Mutating a nanobody against mitochondrial glutaredoxin-2

Target, mitochondrial glutaredoxin-2: MGGTVSDEVKLMVKNEIESHKVMVFSKTTCPYCVMAKNALKDAGVPYEVMELDQRSDGGQIQQVLQDITGASTVPRVFINGKCIGGGTETKAMQKNGQLLKLFQA

Starting nanobody (numbered sequentially, not by an antibody scheme): QVQLQESGGGLEQPGGSLRLSCATSGVSYDYHFTGWYRQAPGKQRELVATFDYGNLEIYADFVEGRFTISRDNAKNTVYLQMNGLRPEDTAVYYCHAEEYYDYDHDEENYWGQGTQVTVSS

Structure prediction before any mutation:
């Protein structure tokens, strides 16, 4: 929960999204986050992860994700700078082969 | 009100097996995650296995096919069958339920008191 989100956090989140081909915002205890990470691993897609429950600015990061994507929930999964959704979307794309195609595009 | 009570923990040898049971009340499997987390001394609590509200089984990567979650809806009981036990599985295992609805509603987590699993040589 947060009040004002600092410009530093906004820039950091945008940089993480832009600088990694696959970026996952996650919490270590979240089952759908585990599902998303498993789907990426099973598809052979390497990814970077930020575990928000292990950071003091995790709530601010979720607020930036809300502003960017319309959803503050984890997981938030980005490929080539674009949000593909959460855990169920990532799993569905893994099952139909789209996840690897997005990674390779 | 949600109540969760674990049983079945104990001391086991590497490669051995244990079956954990969780008696549930006040849980609707249609809109609760129900499953198991564990916490070793000095470590954060971590997911082991859970059912989501759509009966999908979700396992942590470290499980590596050794554990199986199941449940008996008529008995309101969730189980964790633990095979191929290793010393690193030593932890307190907690039954867990979480209501799935609003994204900001993480205070609706429910925990049992925990059952100790110890794996030694």
């Amino acid at each position: 929960m947060g009040g004002t989100v600092s410009d530093e956090v906004k820039l950091m989140v945008k940089n993480e999204i832009e600088s990694h081909k696959v970026m996952v915002f996650s919490k270590t205890t979240c089952p759908y986050c585990v599902m998303a990470k498993n789907a990426l691993k099973d598809a052979g897609v390497p990814y970077e992860v930020m575990e928000l429950d292990q950071r003091s600015d995790g709530g601010q990061i979720q607020q930036v994700l809300q502003d960017i994507t319309g959803a503050s929930t984890v997981p938030r999964v980005f490929i080539n700078g674009k949000c593909i959704g959460g855990g169920t979307e990532t799993k569905a794309m893994q099952k139909n082969g789209q996840l690897l195609k997005l990674f390779q595009a | 009100q949600v109540q969760l009570q674990e049983s079945g923990g104990g001391l086991e040898q590497p490669g051995g097996s244990l079956r954990l049971s969780c008696a549930t009340s006040g849980v609707s499997y249609d809109y609760h995650f129900t499953g198991w987390y564990r916490q070793a001394p000095g470590k954060q609590r971590e997911l082991v296995a859970t059912f989501d509200y759509g009966n999908l089984e979700i396992y942590a990567d470290f499980v590596e096919g050794r554990f199986t979650i199941s449940r008996d809806n008529a008995k309101n009981t969730v189980y964790l069958q633990m095979n191929g036990l290793r010393p690193e599985d030593t932890a307190v295992y907690y039954c867990h339920a979480e209501e799935y609805y609003d994204y900001d509603h993480d205070e609706e987590n429910y925990w049992g008191q925990g059952t100790q699993v110890t794996v030694s040589s």

Nothing was measured in a lab: the structures and the outcomes were all computational predictions.

1. The first step changed the binder's Phe33 to Tyr in CDR1, Leu56 to Glu in CDR2 and Tyr103 to Asn in CDR3. Phe33 had rested against target Pro31 and Tyr32, while Leu56 and Tyr103 only grazed target Met35 and Thr73, respectively. The variant ranked far lower than the start, which remained the working design. No reliable binding mode emerged. An added hydroxyl at 33 may have suited that nonpolar contact poorly, though any of the three mutations could have been responsible.

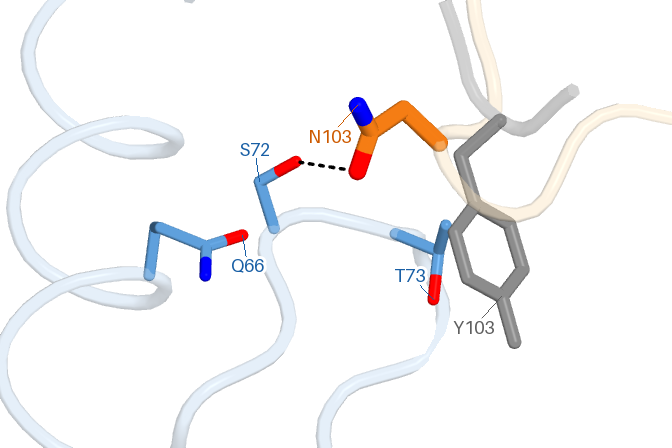
Binder Tyr103 to Asn, with the old side chain in gray, the new one in orange, and target Gln66, Ser72 and Thr73 in blue. Throughout, dashed lines are the polar contacts of just the one model drawn; a bond that most other predictions lack is treated as absent in the text.

2. Next came Ile58 to Pro in CDR2, with Tyr103 to Ile and Asp104 to Leu in CDR3. Ile58 had lain against target Pro31 and Tyr32, and the CDR3 pair had brushed target Thr73 and Ser72. This set was predicted to weaken binding greatly and was dropped. The complex became uncertain, possibly because proline, which lacks a backbone NH, distorted the end of CDR2.

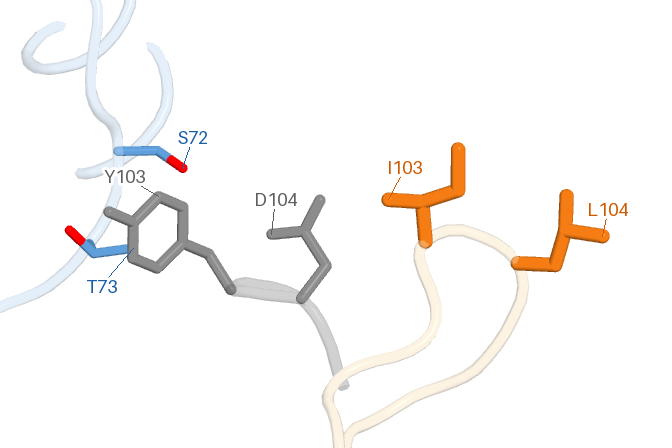
Binder Tyr103 to Ile and Asp104 to Leu, overlaid on the earlier pose near target Ser72 and Thr73.

3. Ile58 to Ser was paired with Tyr59 to Ala. Ile58 had covered target Pro31 and Tyr32, and the backbone of Tyr59 had hydrogen-bonded to target Asn38. The pair badly underperformed in silico and was discarded. The binder could not be placed reliably. Alanine can make the same backbone bond, so lost side-chain packing seemed the likelier cause.

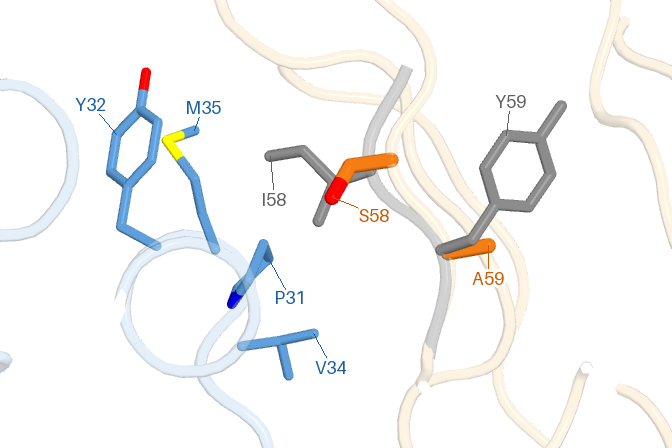
Binder Ile58 to Ser and Tyr59 to Ala, overlaid on the earlier pose with target Pro31, Tyr32, Val34 and Met35.

4. Within CDR2, Tyr53 to Trp enlarged a ring that had skimmed target Tyr32, and Ile58 to Val shortened the side chain on target Pro31 and Tyr32. The combination was computed to be strongly unfavorable, so the start was retained. There was no dependable structure to show whether the added bulk or the missing methyl group mattered more.

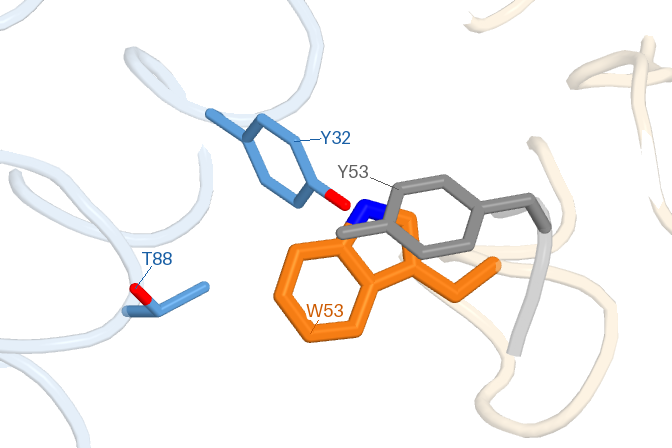
Binder Tyr53 to Trp, superimposed on the earlier pose beside target Tyr32 and Thr88.

5. This step combined His32 to Leu in CDR1 with Asp104 to Arg in CDR3. His32 had made no lasting contact, and Asp104 had just reached target Ser72. The variant ranked higher and became the working design. Binder Leu32 lightly touched target Tyr32, while Arg104 had no consistent partner. Such sparse contacts did not explain the gain.

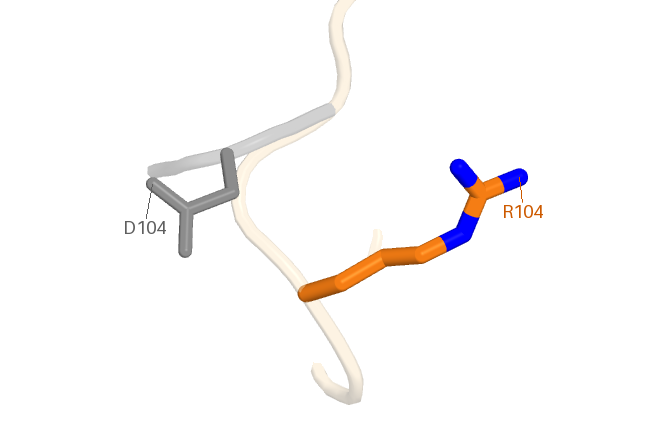
Binder Asp104 to Arg, with the old binder laid onto the new pose and no target residue close enough to draw.

6. Phe33 to Ile, Asp52 to Tyr and Ile58 to Val all altered the surroundings of target Tyr32. Asp52, in CDR2, had hydrogen-bonded to it. Phe33 and Ile58 had pressed against it and target Pro31, with Ile58 now also reaching target Met35. Predicted binding weakened sharply, and the mutations were rejected. No convincing complex formed, perhaps because an aromatic contact and a hydrogen-bonding carboxylate were replaced at once.

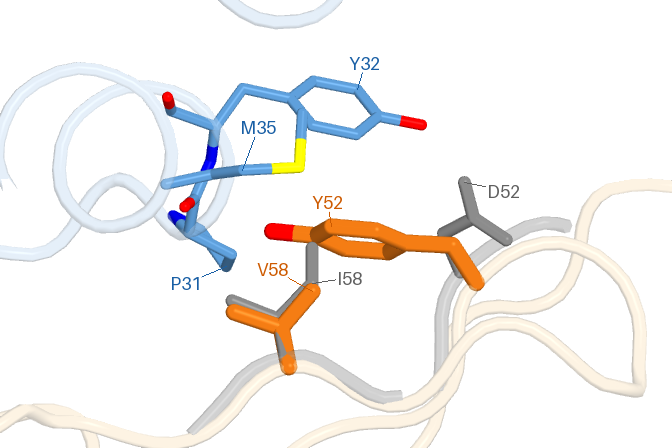
Binder Asp52 to Tyr and Ile58 to Val, overlaid on the earlier pose with target Pro31, Tyr32 and Met35.

7. Leu32 to Arg, Phe33 to Leu and Ile58 to Thr were tried together. Leu32 had been at the edge of target Tyr32, and the other two had shared the patch of target Pro31, Tyr32 and Met35. The result ranked far below the working design and was set aside. Its placement was uncertain, and smaller or more polar side chains may have covered the patch less well in this orientation.

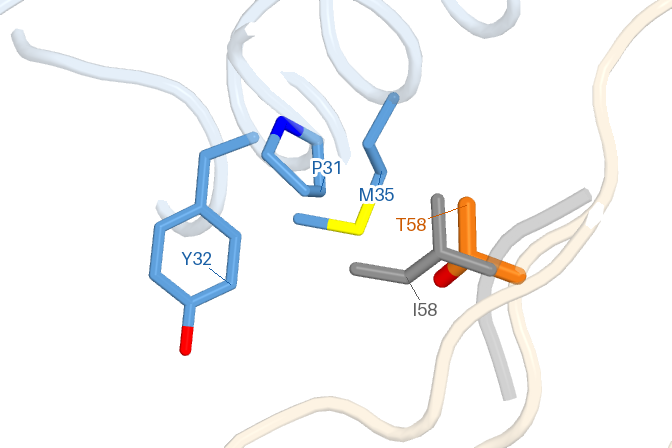
Binder Ile58 to Thr, superimposed on the earlier pose by target Pro31, Tyr32 and Met35.

8. The next set was Phe33 to Tyr, Leu56 to Lys and Ile58 to Leu. Phe33 and Ile58 had occupied that same patch, and Leu56 had leaned on target Met35. This variant underperformed heavily in silico and was not kept. It gave no trustworthy geometry, but Lys56 might have been repelled by nearby target Lys91 and Lys95. Tyr33, shared with step 1, was another suspect.

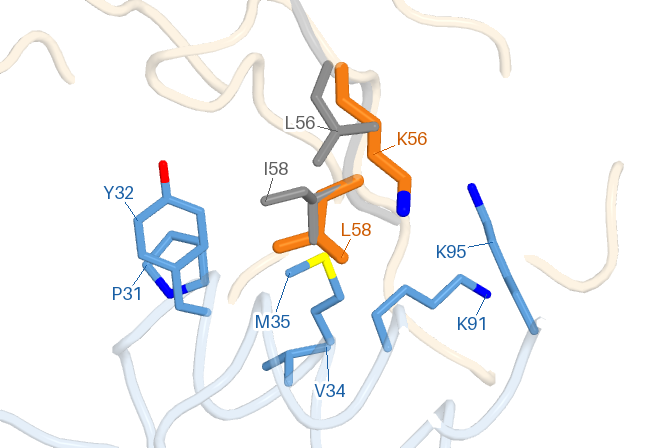
Binder Ile58 to Leu and Leu56 to Lys, overlaid on the earlier pose with target Pro31, Tyr32, Val34, Met35, Lys91 and Lys95.

9. Gly54 to Asp and Ile58 to Asn in CDR2 accompanied Asp102 to Leu in CDR3. Of the old residues, only Ile58 had held steady contacts, with target Pro31, Tyr32 and Met35. The set was computed to be favorable and was carried forward. The binder shifted: Asp54 formed salt bridges with target Lys91 and Lys95, Asn58 settled against target Met35 and Asn38, and Leu102 found no partner. Binder Phe33 and Asp52 gained contact with target Met35, and framework Leu47 made a backbone hydrogen bond with target Thr28. In exchange, binder Gln44 and Asp52 lost hydrogen bonds to target Gln54 and Tyr32, respectively, and binder Thr50 left target Pro31. Charge pairing plausibly favored the new orientation, although no mutation was tested alone.

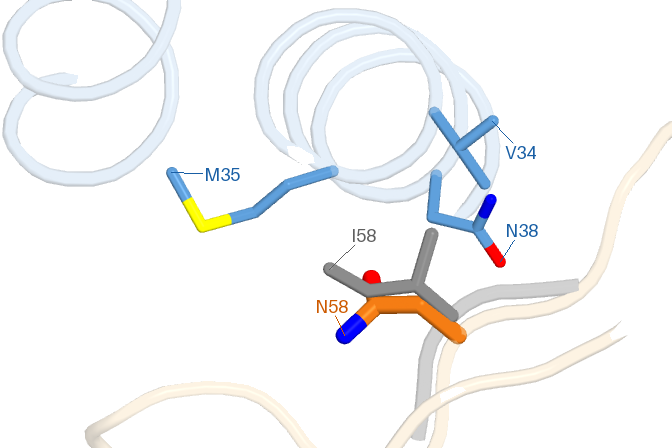
Binder Ile58 to Asn near target Val34, Met35 and Asn38, with the old binder laid onto the new pose.

10. Asp54 to Glu lengthened the acid that bridged target Lys91 and Lys95, while Asn58 to Val replaced the amide beside target Met35 and Asn38. The pair ranked much lower, leaving the working design unchanged. The binding mode was unresolved. Branched, nonpolar valine may have fitted poorly beside target Asn38, or the longer acid may have been misaligned.

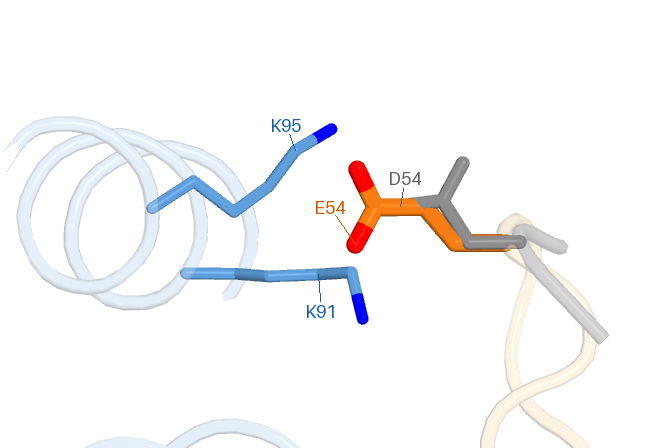
Binder Asp54 to Glu, superimposed on the earlier pose with target Lys91 and Lys95.

11. Three CDR2 mutations followed: Tyr53 to Gly, Leu56 to Asp and Asn58 to Tyr. Tyr53 had lain against target Met35 and Lys91, Leu56 had grazed that lysine, and Asn58 had met target Met35 and Asn38. Binding was predicted to weaken markedly, and the set was dropped. Asp56 bridged target Lys91 and Lys95, and Tyr58 kept its predecessor's contacts while hydrogen-bonding to Lys91. However, Gly53 made no steady contact, and binder Asp54 lost its packing on Lys91 and its bridge to Lys95. Those losses, perhaps with a floppier loop, apparently outweighed the new bonds.

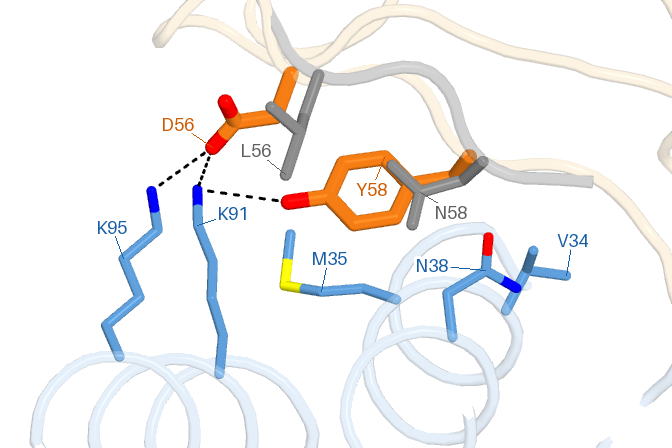
Binder Asn58 to Tyr and Leu56 to Asp, with target Val34, Met35, Asn38, Lys91 and Lys95.

12. Asp54 to Glu returned, this time with Leu32 to Ile and, in CDR3, Glu107 to Ser. Asp54 had paired with both target lysines, Leu32 had brushed target Tyr32, and Glu107 had lacked a stable partner. The variant ranked about level and was not adopted. Ile32 kept the light touch, Glu54 bridged only target Lys95, and binder Phe33 and Tyr53 slipped off target Met35 and Lys91, respectively. The tolerance of Glu54 suggested that Val58 had been the main problem in step 10.

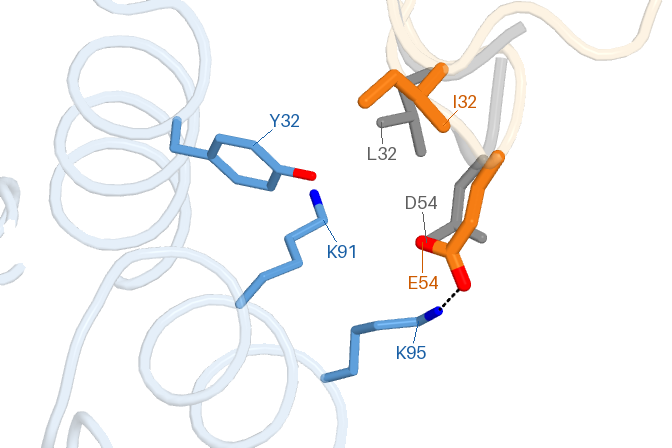
Binder Asp54 to Glu and Leu32 to Ile, with target Tyr32, Lys91 and Lys95.

13. Tyr53 to Ser was combined with His105 to Gly and Glu107 to Phe. Tyr53 had rested on target Met35 and Lys91, whereas neither CDR3 residue had consistently engaged the target. Computed to be highly unfavorable, the set was discarded. No reliable complex remained. As in step 11, removing the ring at 53 was a plausible cause, although effects on CDR3 shape could not be excluded.

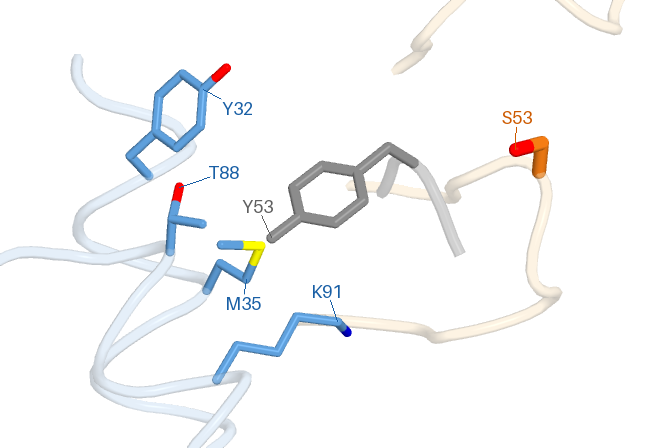
Binder Tyr53 to Ser, overlaid on the earlier pose with target Tyr32, Met35, Thr88 and Lys91.

14. This step changed Leu32 to Phe, Phe33 to Asn and Asp52 to Asn. Leu32 had skimmed target Tyr32, Phe33 had covered target Pro31, Tyr32 and Met35, and Asp52 had touched Met35 while forming a salt bridge with target Lys91. The working design far outperformed this variant in silico and stayed. The docking became uncertain, probably reflecting the loss of a central ring, a charge pair, or both.

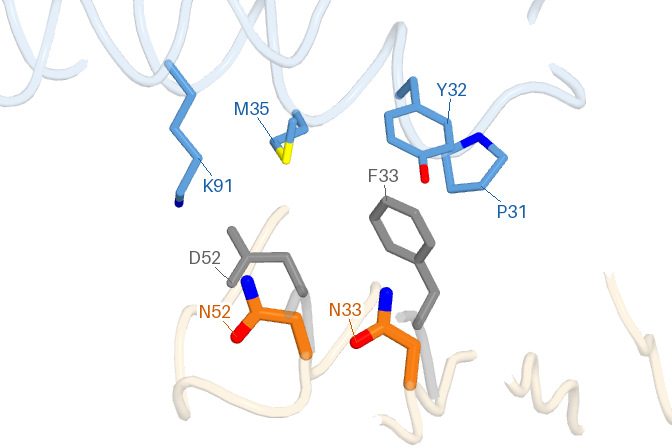
Binder Phe33 to Asn and Asp52 to Asn, superimposed on the earlier pose with target Pro31, Tyr32, Met35 and Lys91.

15. Asp30 to Asn in CDR1 joined Leu56 to Asp and Glu57 to Ala in CDR2. Asp30 had made no regular contact, and Leu56 and Glu57 had only grazed target Lys91 and Asn38, respectively. These mutations were predicted to strengthen binding and entered the working design. Asp56 formed salt bridges with target Lys91 and Lys95, while Asn30 and Ala57 added no contacts. Binder Tyr53 left Lys91 but stayed on target Met35. The bridges were the most visible explanation, though not an isolated one. Unlike in step 11, they came with Tyr53 and Asn58 intact.

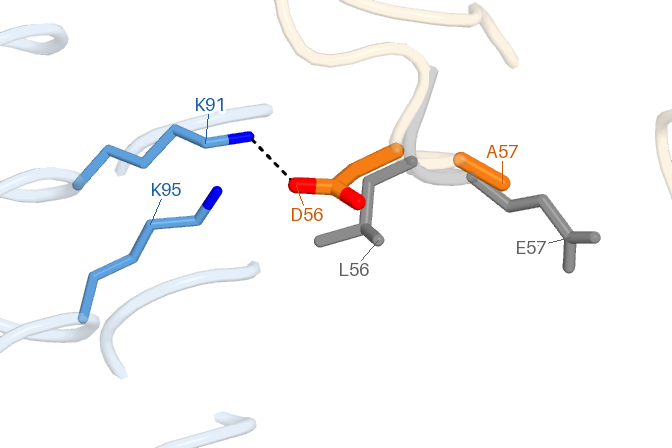
Binder Leu56 to Asp and Glu57 to Ala, with target Lys91 and Lys95.

16. Tyr31 to Leu in CDR1 and Tyr103 to Glu in CDR3 replaced two binder rings that had no persistent contact with the target. The ranking hardly moved, and neither was kept. Binder Tyr53 regained target Lys91, but both new side chains stayed off the interface, which probably explained their tolerance.

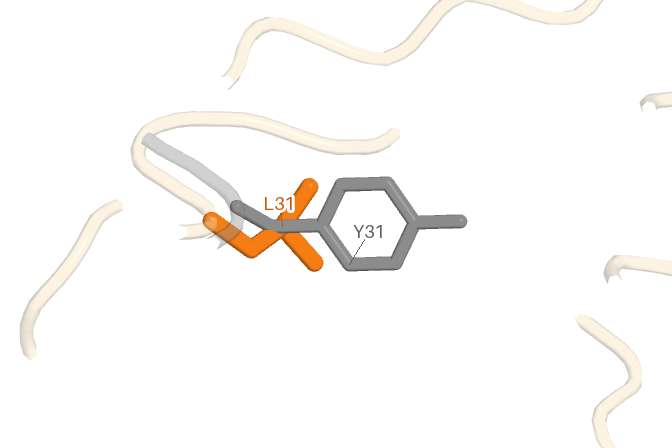
Binder Tyr31 to Leu, with no target residue near enough to draw.

17. Leu32 to Trp came with Phe33 to Glu and Asp52 to Tyr. Leu32 had bordered target Tyr32, Phe33 had sat on target Pro31, Tyr32 and Met35, and Asp52 had engaged target Met35 and Lys91. The variant ranked far lower and was rejected. It had no credible docked arrangement. Placing a charge on the nonpolar patch while removing one beside a lysine would likely have mismatched both surfaces.

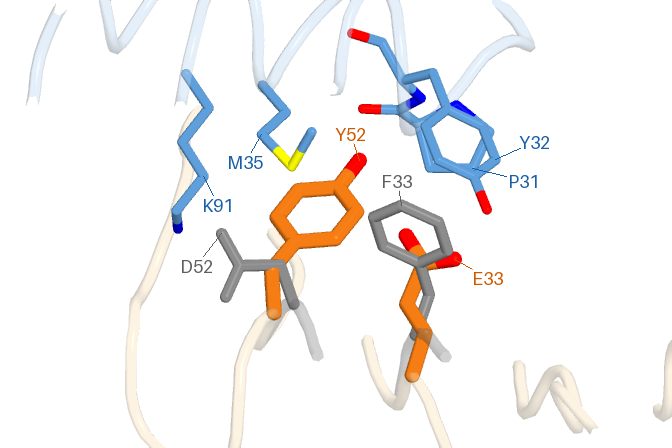
Binder Asp52 to Tyr and Phe33 to Glu, overlaid on the earlier pose with target Pro31, Tyr32, Met35 and Lys91.

18. Thr34 to Lys in CDR1 was paired with Glu98 to Leu in CDR3. Thr34 had lacked a steady partner, and Glu98 had just reached target Pro31. The effect was computed to be roughly neutral, so the working design stood. Lys34 stayed unengaged, and Leu98 brushed target Pro31 and Tyr32. Binder Glu107 gained a hydrogen bond to target Tyr32 while binder Asp56 lost its bridge to target Lys95, changes that may have canceled out.

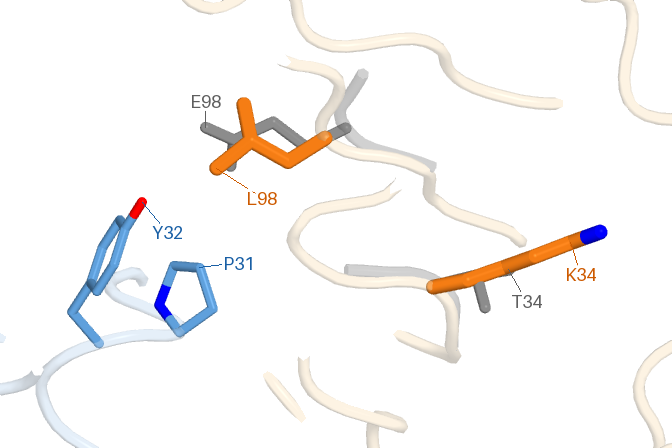
Binder Glu98 to Leu and Thr34 to Lys, with target Pro31 and Tyr32.

The best design came from step 15 and ranked far higher than the start, with a confidently predicted interface. It carried His32 to Leu and Asp104 to Arg; Gly54 to Asp, Ile58 to Asn and Asp102 to Leu; and Asp30 to Asn, Leu56 to Asp and Glu57 to Ala.

Final sequence: QVQLQESGGGLEQPGGSLRLSCATSGVSYNYLFTGWYRQAPGKQRELVATFDYDNDANYADFVEGRFTISRDNAKNTVYLQMNGLRPEDTAVYYCHAEEYYLYRHDEENYWGQGTQVTVSS

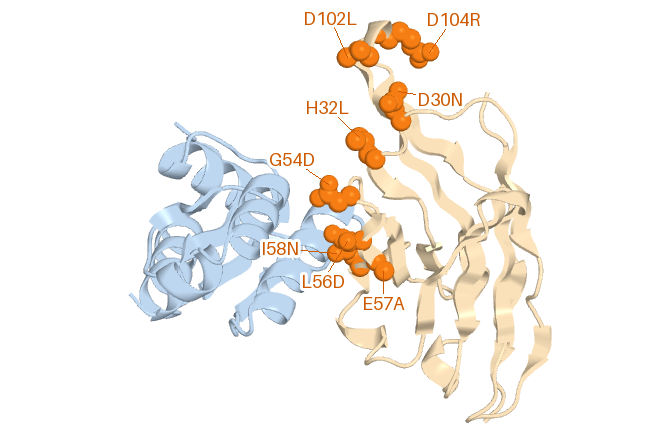
The whole final complex, with the target in pale blue, the binder in pale orange, and side chains that differ from the start as orange spheres.

Overall, the predictions favored aromatic cover for the target's nonpolar patch, with binder Phe33 on target Pro31, Tyr32 and Met35, and binder Tyr53 on Met35. Beside it they favored an acidic CDR2, with Asp52, Asp54 and Asp56 facing the target's Lys91 and Lys95 pair, and a compact amide, Asn58, against target Met35 and Asn38. Binder Tyr37, Leu47, Tyr59 and Asp61 added polar bonds to target Thr29, Thr28, Asn38 and Lys41, respectively, while CDR3 contributed little direct contact. The predictions argued against replacing binder Phe33, Asp52 or Tyr53, putting lysine at 56, or swapping Asn58 for valine or tyrosine, although each of these warnings came from combined mutations.